Q: The target is RNA polymerase subunit sigma-70 from Cytophagales, possibly a single domain of it.

Target sequence: MHQTDDTYLIEQILAGNNRAFGDLVDKYQVRVFNFVLNILRNEEDAYEVVQDTFLKVHKSLNTFRNESKLSTWMLRIAYFACMTRLRKVKPNLVDIDNHSGHLNGNNVNEQSELNDMRSVLTKAMDQLSDDEKGIVTLFYYNEQSIKEICEITGLTDSNVKIILHRSRKKLNQALLKMGITEWAS

Starting minibinder: NKKKKKKKKKIFKIEQAMAEVKVAYTLVEEPGEDGKISEKKFKKAAKKLEKFFKQLEAELKAVQ

In silico complex, binder last:
């Protein structure tokens, strides 16, 4: 099913149909943007990496061989673009962790508890390595299979499973320690 | 176009919060062998997370 729809788009793009490439971007941009934003945690960086990703997709589309879903192939391009960006940003930065996405509301108690949960989850995600964040994003947010995660990241099936297990444990412990016990009582 | 972009950004932020609540729910559902999450505490945590999710759904509907 996916292969049939995307096959037609790919053929049209390779034949020079500019509207078909716009259709491809419209189809996948939200998925690619959400993946990139969750890794980079910076909206402006995410917009740049997403644009770079679709540029590379356009330039490299003739190398796509239908050995995976097109979405998986594009997320692989996005994944490596994210990793490249993170390497450039990471030399000896001062710890800056006072930005979490807080929602305002009329009910202070309920909004405060939701914002506390979100802050705990954000802090726990920041304790993960970049690869761990990527794999957690792919598995939970984009609902990628283990096989697809292997295709995107280049990791083995065993490595992906180990990383998911360890990341889940780290995130669970952070929620227990910093927030979830308090809301549960 | 500016109004459309601002609305799209608001919808995205709410959806991101909903995804974070889903991740938190999944994480507490299978707590490991740690003695800190009992079945009673899990049920209370799950109920609170479900309430957060319903609140976010209502906010999303109101923006749309």
């Amino acid at each position: 099913m996916h292969q049939t729809d995307d096959t037609y788009l790919i053929e049209q793009i390779l034949a020079g149909n500019n509207r078909a490439f716009g259709d491809l971007v419209d189809k996948y941009q939200v998925r690619v943007f959400n993946f990139v934003l969750n890794i980079l945690r910076n909206e402006e960086d995410a917009y740049e990496v997403v644009q770079d990703t679709f540029l590379k997709v356009h330039k490299s589309l003739n190398t796509f061989r239908n050995e995976s879903k097109l979405s998986t192939w594009m997320l692989r391009i996005a994944y490596f673009a994210c990793m490249t960006r993170l390497r450039k940003v990471k030399p000896n930065l001062v710890d800056i962790d006072n930005h979490s996405g807080h929602l305002n509301g009329n009910n202070v108690n309920e909004q405060s508890e939701l914002n506390d949960m979100r802050s705990v989850l954000t802090k726990a995600m920041d304790q993960l390595s970049d690869d761990e964040k990527g794999i957690v994003t792919l598995f939970y947010y984009n609902e990628q299979s283990i096989k697809e995660i292997c295709e995107i990241t280049g990791l083995t099936d065993s490595n992906v499973k180990i990383i998911l297990h360890r990341s889940r444990k780290k995130l669970n412990q952070a929620l227990l320690k910093m927030g979830i016990t308090e809301w549960a009582s | 176009n500016k109004k459309k972009k601002k609305k799209k950004k608001k919808i995205f932020k709410i959806e991101q919060a909903m995804a974070e609540v889903k991740v938190a729910y999944t994480l507490v559902e299978e707590p490991g062998e740690d003695g800190k999450i009992s079945e009673k505490k899990f049920k209370k945590a799950a109920k609170k997370l479900e309430k957060f999710f319903k609140q976010l759904e209502a906010e999303l509907k109101a923006v749309q």

All structures and outcomes here are model predictions, with no experimental test behind them.

Binder K51, in helix 2, forms a salt bridge with target E110. What does K51N do?

A: It is computed to be neutral, so the starting design remains the current lead. N51 has no lasting contact with the target, which suggests that the salt bridge is dispensable.

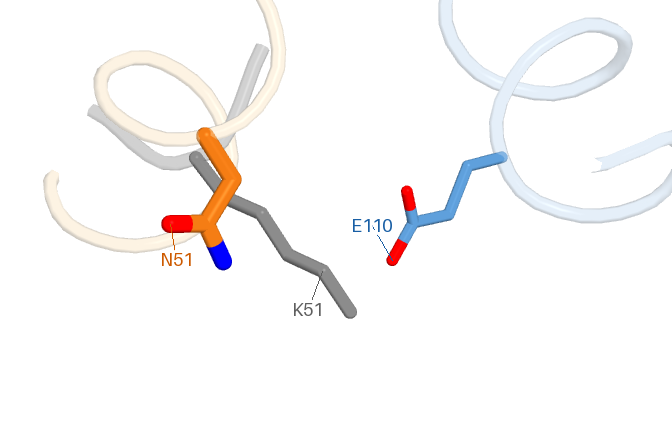
K51N near target E110, with the old side chain gray, the new one orange and target residues blue. Here and below, any dashes link polar atoms that lie close in one sampled model; only those that persist from model to model count as bonds in the text.

Q: What if the same lysine, paired with target E110, is replaced through K51P?

A: That is computed to be unfavorable, and the binder's placement becomes uncertain. Since asparagine is tolerated, the likely cause is proline disrupting the backbone hydrogen bonds of helix 2.

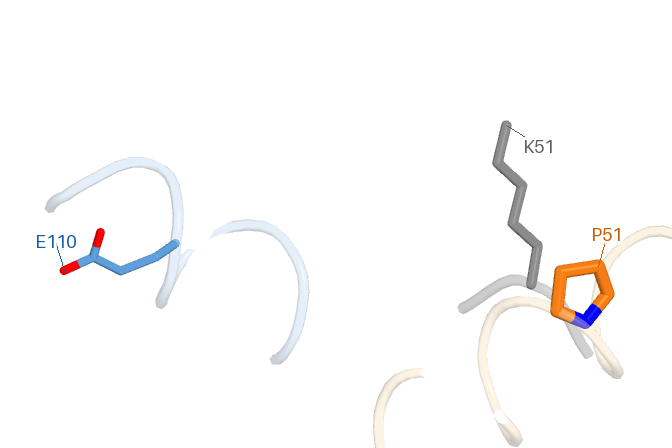
K51P with target E110.

Q: In helix 1, binder F12 rests against target F33 and L37. How does F12R fare?

A: The change is computed to be favorable and enters the current lead. R12 lies along target V30, F33 and N34, hydrogen-bonds to the N34 backbone and forms a salt bridge with E43. Arginine probably suits this mixed surface because its stem covers nonpolar groups while its tip reaches polar ones.

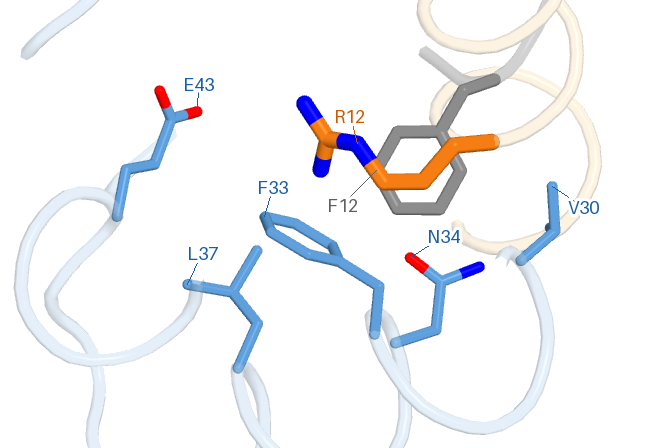
F12R among target V30, F33, N34, L37 and E43.

Q: Binder K22, also in helix 1, makes a salt bridge with target E143. What about K22E?

A: This design is computed to be strongly unfavorable, with no reliable docking arrangement. Reversing the charge would put two carboxylates close together, plausibly turning attraction into repulsion.

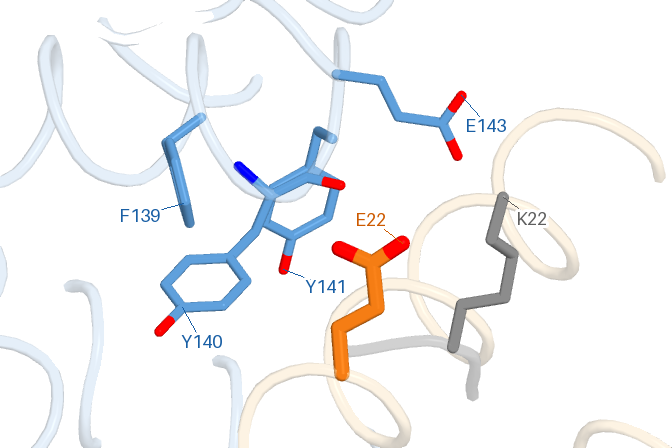
K22E, laid onto the earlier design's pose, with target F139, Y140, Y141 and E143.

Q: Binder E59 in helix 2 has no consistent partner on the target. Does E59Q matter?

A: It is computed to be favorable and is carried forward. Q59 only brushes target L103 and N104, while binder K48 gains a hydrogen bond to the backbone of target A184. Removing a negative charge near the target's acidic E110 and E113 may help, though the contacts offer no clear explanation.

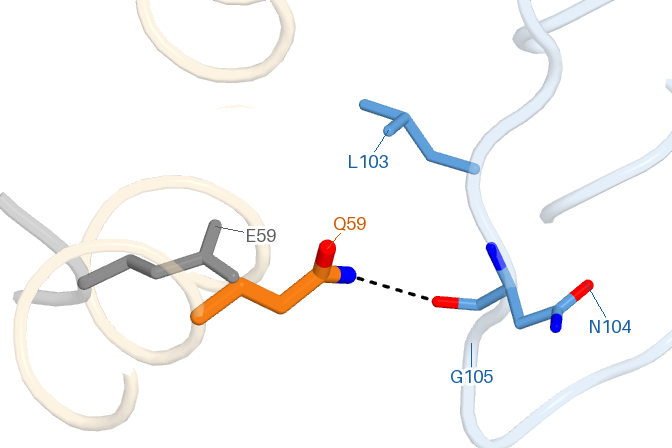
E59Q beside target L103, N104 and G105.

Q: Binder K41 in helix 2 touches target T181 and pairs with E182. What follows from K41T?

A: The result is computed to be unfavorable. T41 still meets target T181 but cannot form the salt bridge, and binder K48 loses its hydrogen bond to target A184. Lysine's reach and charge both seem useful here.

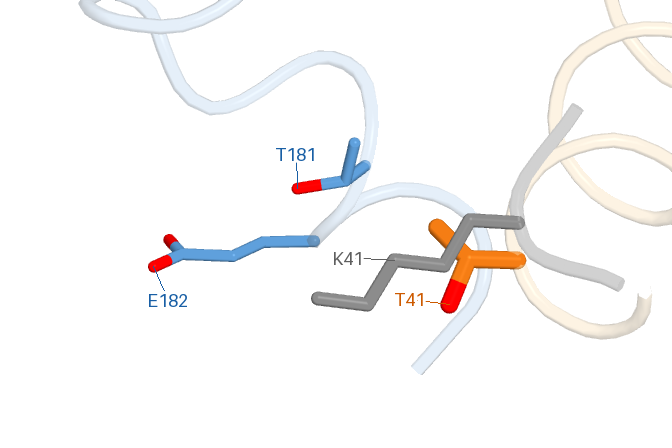
K41T with target T181 and E182.

Q: Binder Q59 lightly touches target L103 and N104. How does Q59N compare?

A: Shortening the side chain is computed to be unfavorable. N59 grazes only target N104. Taken with the glutamate result, this suggests a preference for both neutrality and length, although such faint contacts are thin evidence.

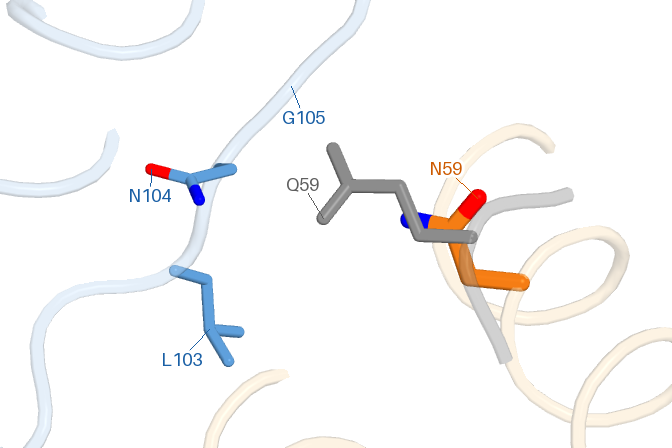
Q59N beside target L103, N104 and G105.

Q: In helix 1, binder K9 pairs with target E43, and binder V21 skims target L114 and M117. What happens with K9Q and V21I together?

A: The pair is computed to be unfavorable. I21 settles against target L114, but Q9 finds no regular partner, and binder helix 2 loses contacts with target I180, E182 and A184. Either the missing charge or the added bulk could be responsible.

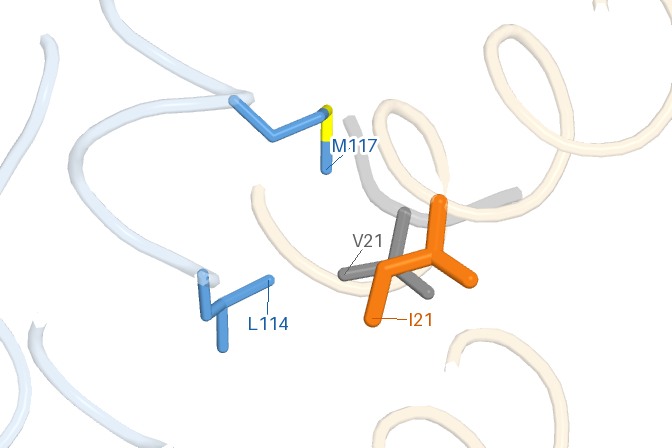
V21I with target L114 and M117.

Q: Binder E30 in helix 1 has a backbone hydrogen bond with target R168, and binder K41 contacts target T181 and E182. What about E30R with K41Y?

A: Together they are computed to be unfavorable. Neither new residue holds on to the target. R30 brings a positive charge near target R168, and Y41 gives up the pairing with target E182, so both are plausible contributors.

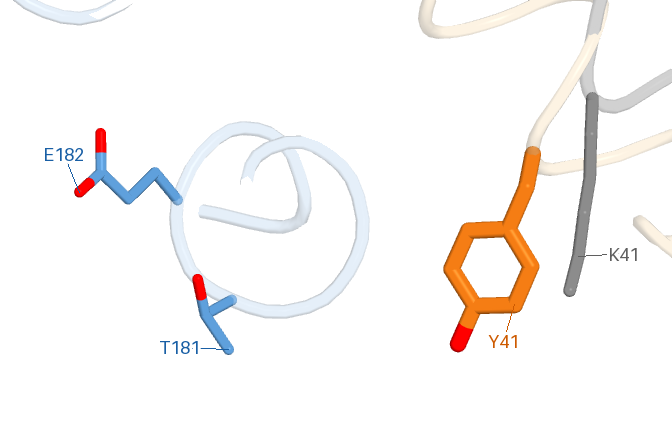
K41Y with target T181 and E182.

Q: In the current lead, binder R12 lies against target F33, and binder L49 in helix 2 against target I180 and W183. How do R12L and L49H fare?

A: The combination is computed to be highly unfavorable, and the complex has no dependable predicted arrangement. Leucine lacks arginine's polar tip, while histidine puts a polar ring on a hydrophobic patch. Their separate effects are unknown.

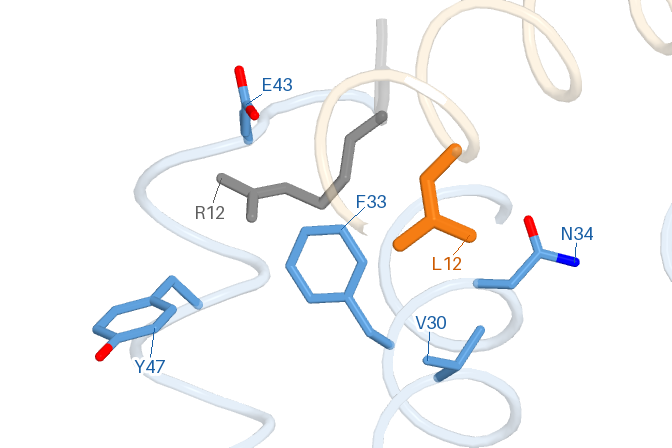
R12L among target V30, F33, N34, E43 and Y47.

Q: Binder A17 in helix 1 sits against target R118, and binder K51 pairs with target E110. What do A17E and K51R do?

A: They are computed to be unfavorable by a wide margin. E17 gains a salt bridge with target R118 and R51 keeps one with target E110, yet contacts with target I180, T181 and E182 disappear. A larger side chain may disturb the binder's seating, but neither change is isolated. An added salt bridge does not guarantee a better design.

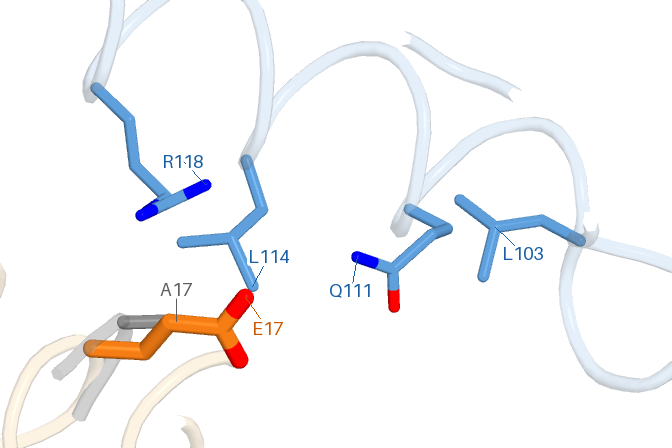
A17E among target L103, Q111, L114 and R118.

Q: Binder I37, in the loop between the helices, touches target L176 and T181. What about I37Y?

A: Tyrosine is computed to be unfavorable there. It keeps target L176 but loses T181, and binder K41 lets go of target T181 and E182. The ring may be too bulky for the loop and the start of helix 2 to sit close.

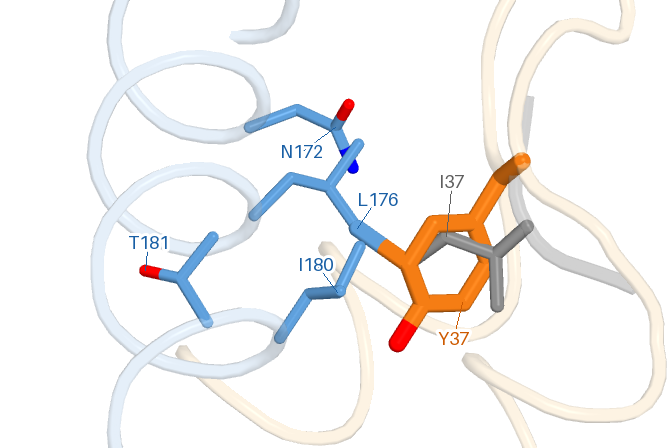
I37Y among target N172, L176, I180 and T181.

Q: Binder E20 pairs with target R118 and touches L121 and Y141, while binder P31, at the end of helix 1, just grazes target R168. What comes of E20D with P31M?

A: This design is computed to be strongly favorable and becomes the current lead. D20 forms salt bridges with target R41 and R118 and a hydrogen bond with Y141. M31 lies across target N172, L175 and L176, and neighboring binder E30 now engages target Y140 and forms a salt bridge with R168. The shorter acid appears to fit its polar site well, and methionine covers hydrophobic surface that proline did not reach. Neither can be credited alone.

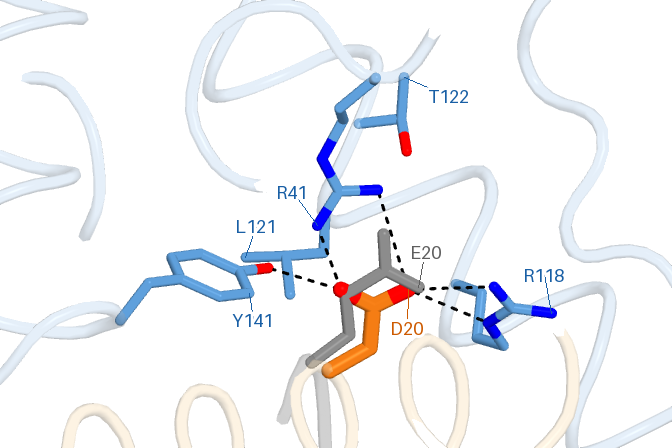
E20D among target R41, R118, L121, T122 and Y141.

Q: Binder F52 in helix 2 leans on target E113 and L114. What is the effect of F52L?

A: It is computed to make no real difference and is not kept. L52 retains only target L114, suggesting that a hydrophobic side chain is enough, with or without a ring.

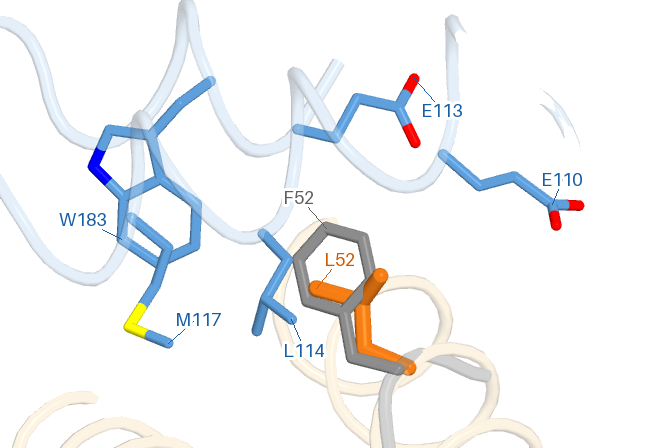
F52L among target E110, E113, L114, M117 and W183.

Q: Binder L27 in helix 1 nestles against target Y140, L171 and L175. And L27V?

A: That change is computed to be markedly unfavorable. V27 touches target Y140, R168 and L171 but misses L175, and the binder shifts. Binder D20 and K22 lose their salt bridges to target R118 and E143, and binder L49 leaves target W183. Leucine's length probably helps seat the whole binder, and valine is also less suited to a helix.

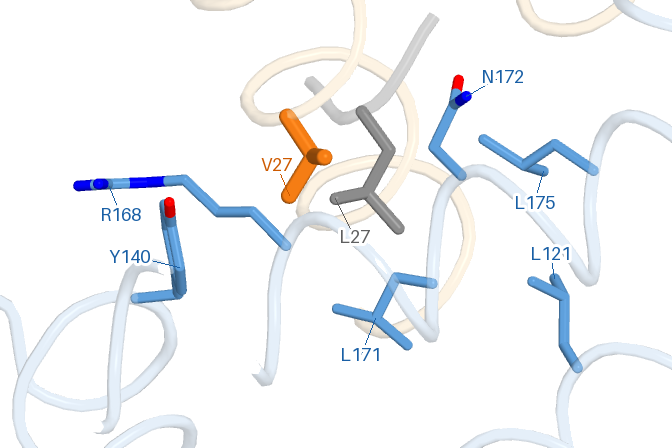
L27V among target L121, Y140, R168, L171, N172 and L175.

Q: Binder Q55 in helix 2 makes only glancing contact with target E110. How about Q55S?

A: The effect is computed to be neutral, leaving the current lead in place. S55 is just as loosely engaged with target E110, so this position seems to contribute little.

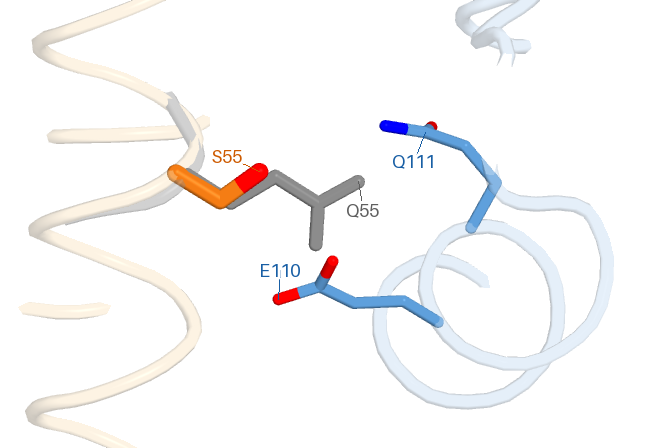
Q55S beside target E110 and Q111.

Q: Binder K36 in the loop brushes target N172, as binder Q55 does target E110. What do K36L and Q55N bring?

A: The design is computed to be about level with the current lead and is not adopted. L36 sits more firmly against target N172, and N55 hydrogen-bonds to target E110. These contacts may be too peripheral to add much.

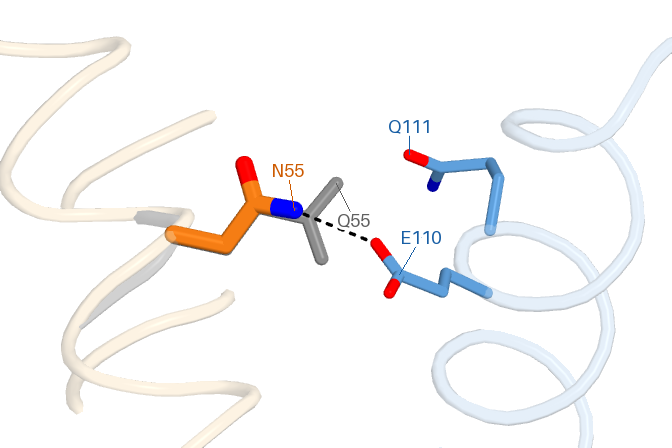
Q55N beside target E110 and Q111.

Q: Which design comes out best overall?

A: The one carrying F12R, E20D, P31M and E59Q. It is computed to be far more favorable than the start, with a confidently predicted interface.

Final sequence: NKKKKKKKKKIRKIEQAMADVKVAYTLVEEMGEDGKISEKKFKKAAKKLEKFFKQLEAQLKAVQ

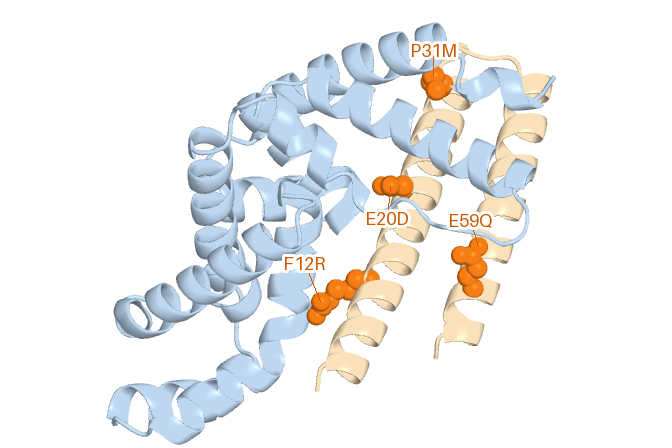
The final complex, with the target pale blue, the binder pale orange and side chains that differ from the start shown as orange spheres.

Q: What does this target want from a binder?

A: Along helix 1, the predictions favor leucine at binder position 27 against target Y140, L171 and L175, and, as a pair, methionine at 31 over target L175 and L176 with aspartate at 20 beside target R41 and R118. They also favor arginine at 12 by target F33 and E43, and lysine at 22 facing target E143.

In the loop and helix 2, they favor isoleucine at 37 near target T181 and glutamine at 59, which hydrogen-bonds to target Q111 in the final model. Lysine is preferred at 41, though it is not among that model's main contacts. Hydrophobic binder residues 49, 52 and 56 cover target W183 and L114, with phenylalanine or leucine serving at 52. Positions 51 and 55 tolerate smaller polar residues.

The predictions disfavor proline within helix 2, an acid at 22, valine at 27 and a bulky ring at 37. New contacts deserve caution when they come at the expense of those around target I180 to E182.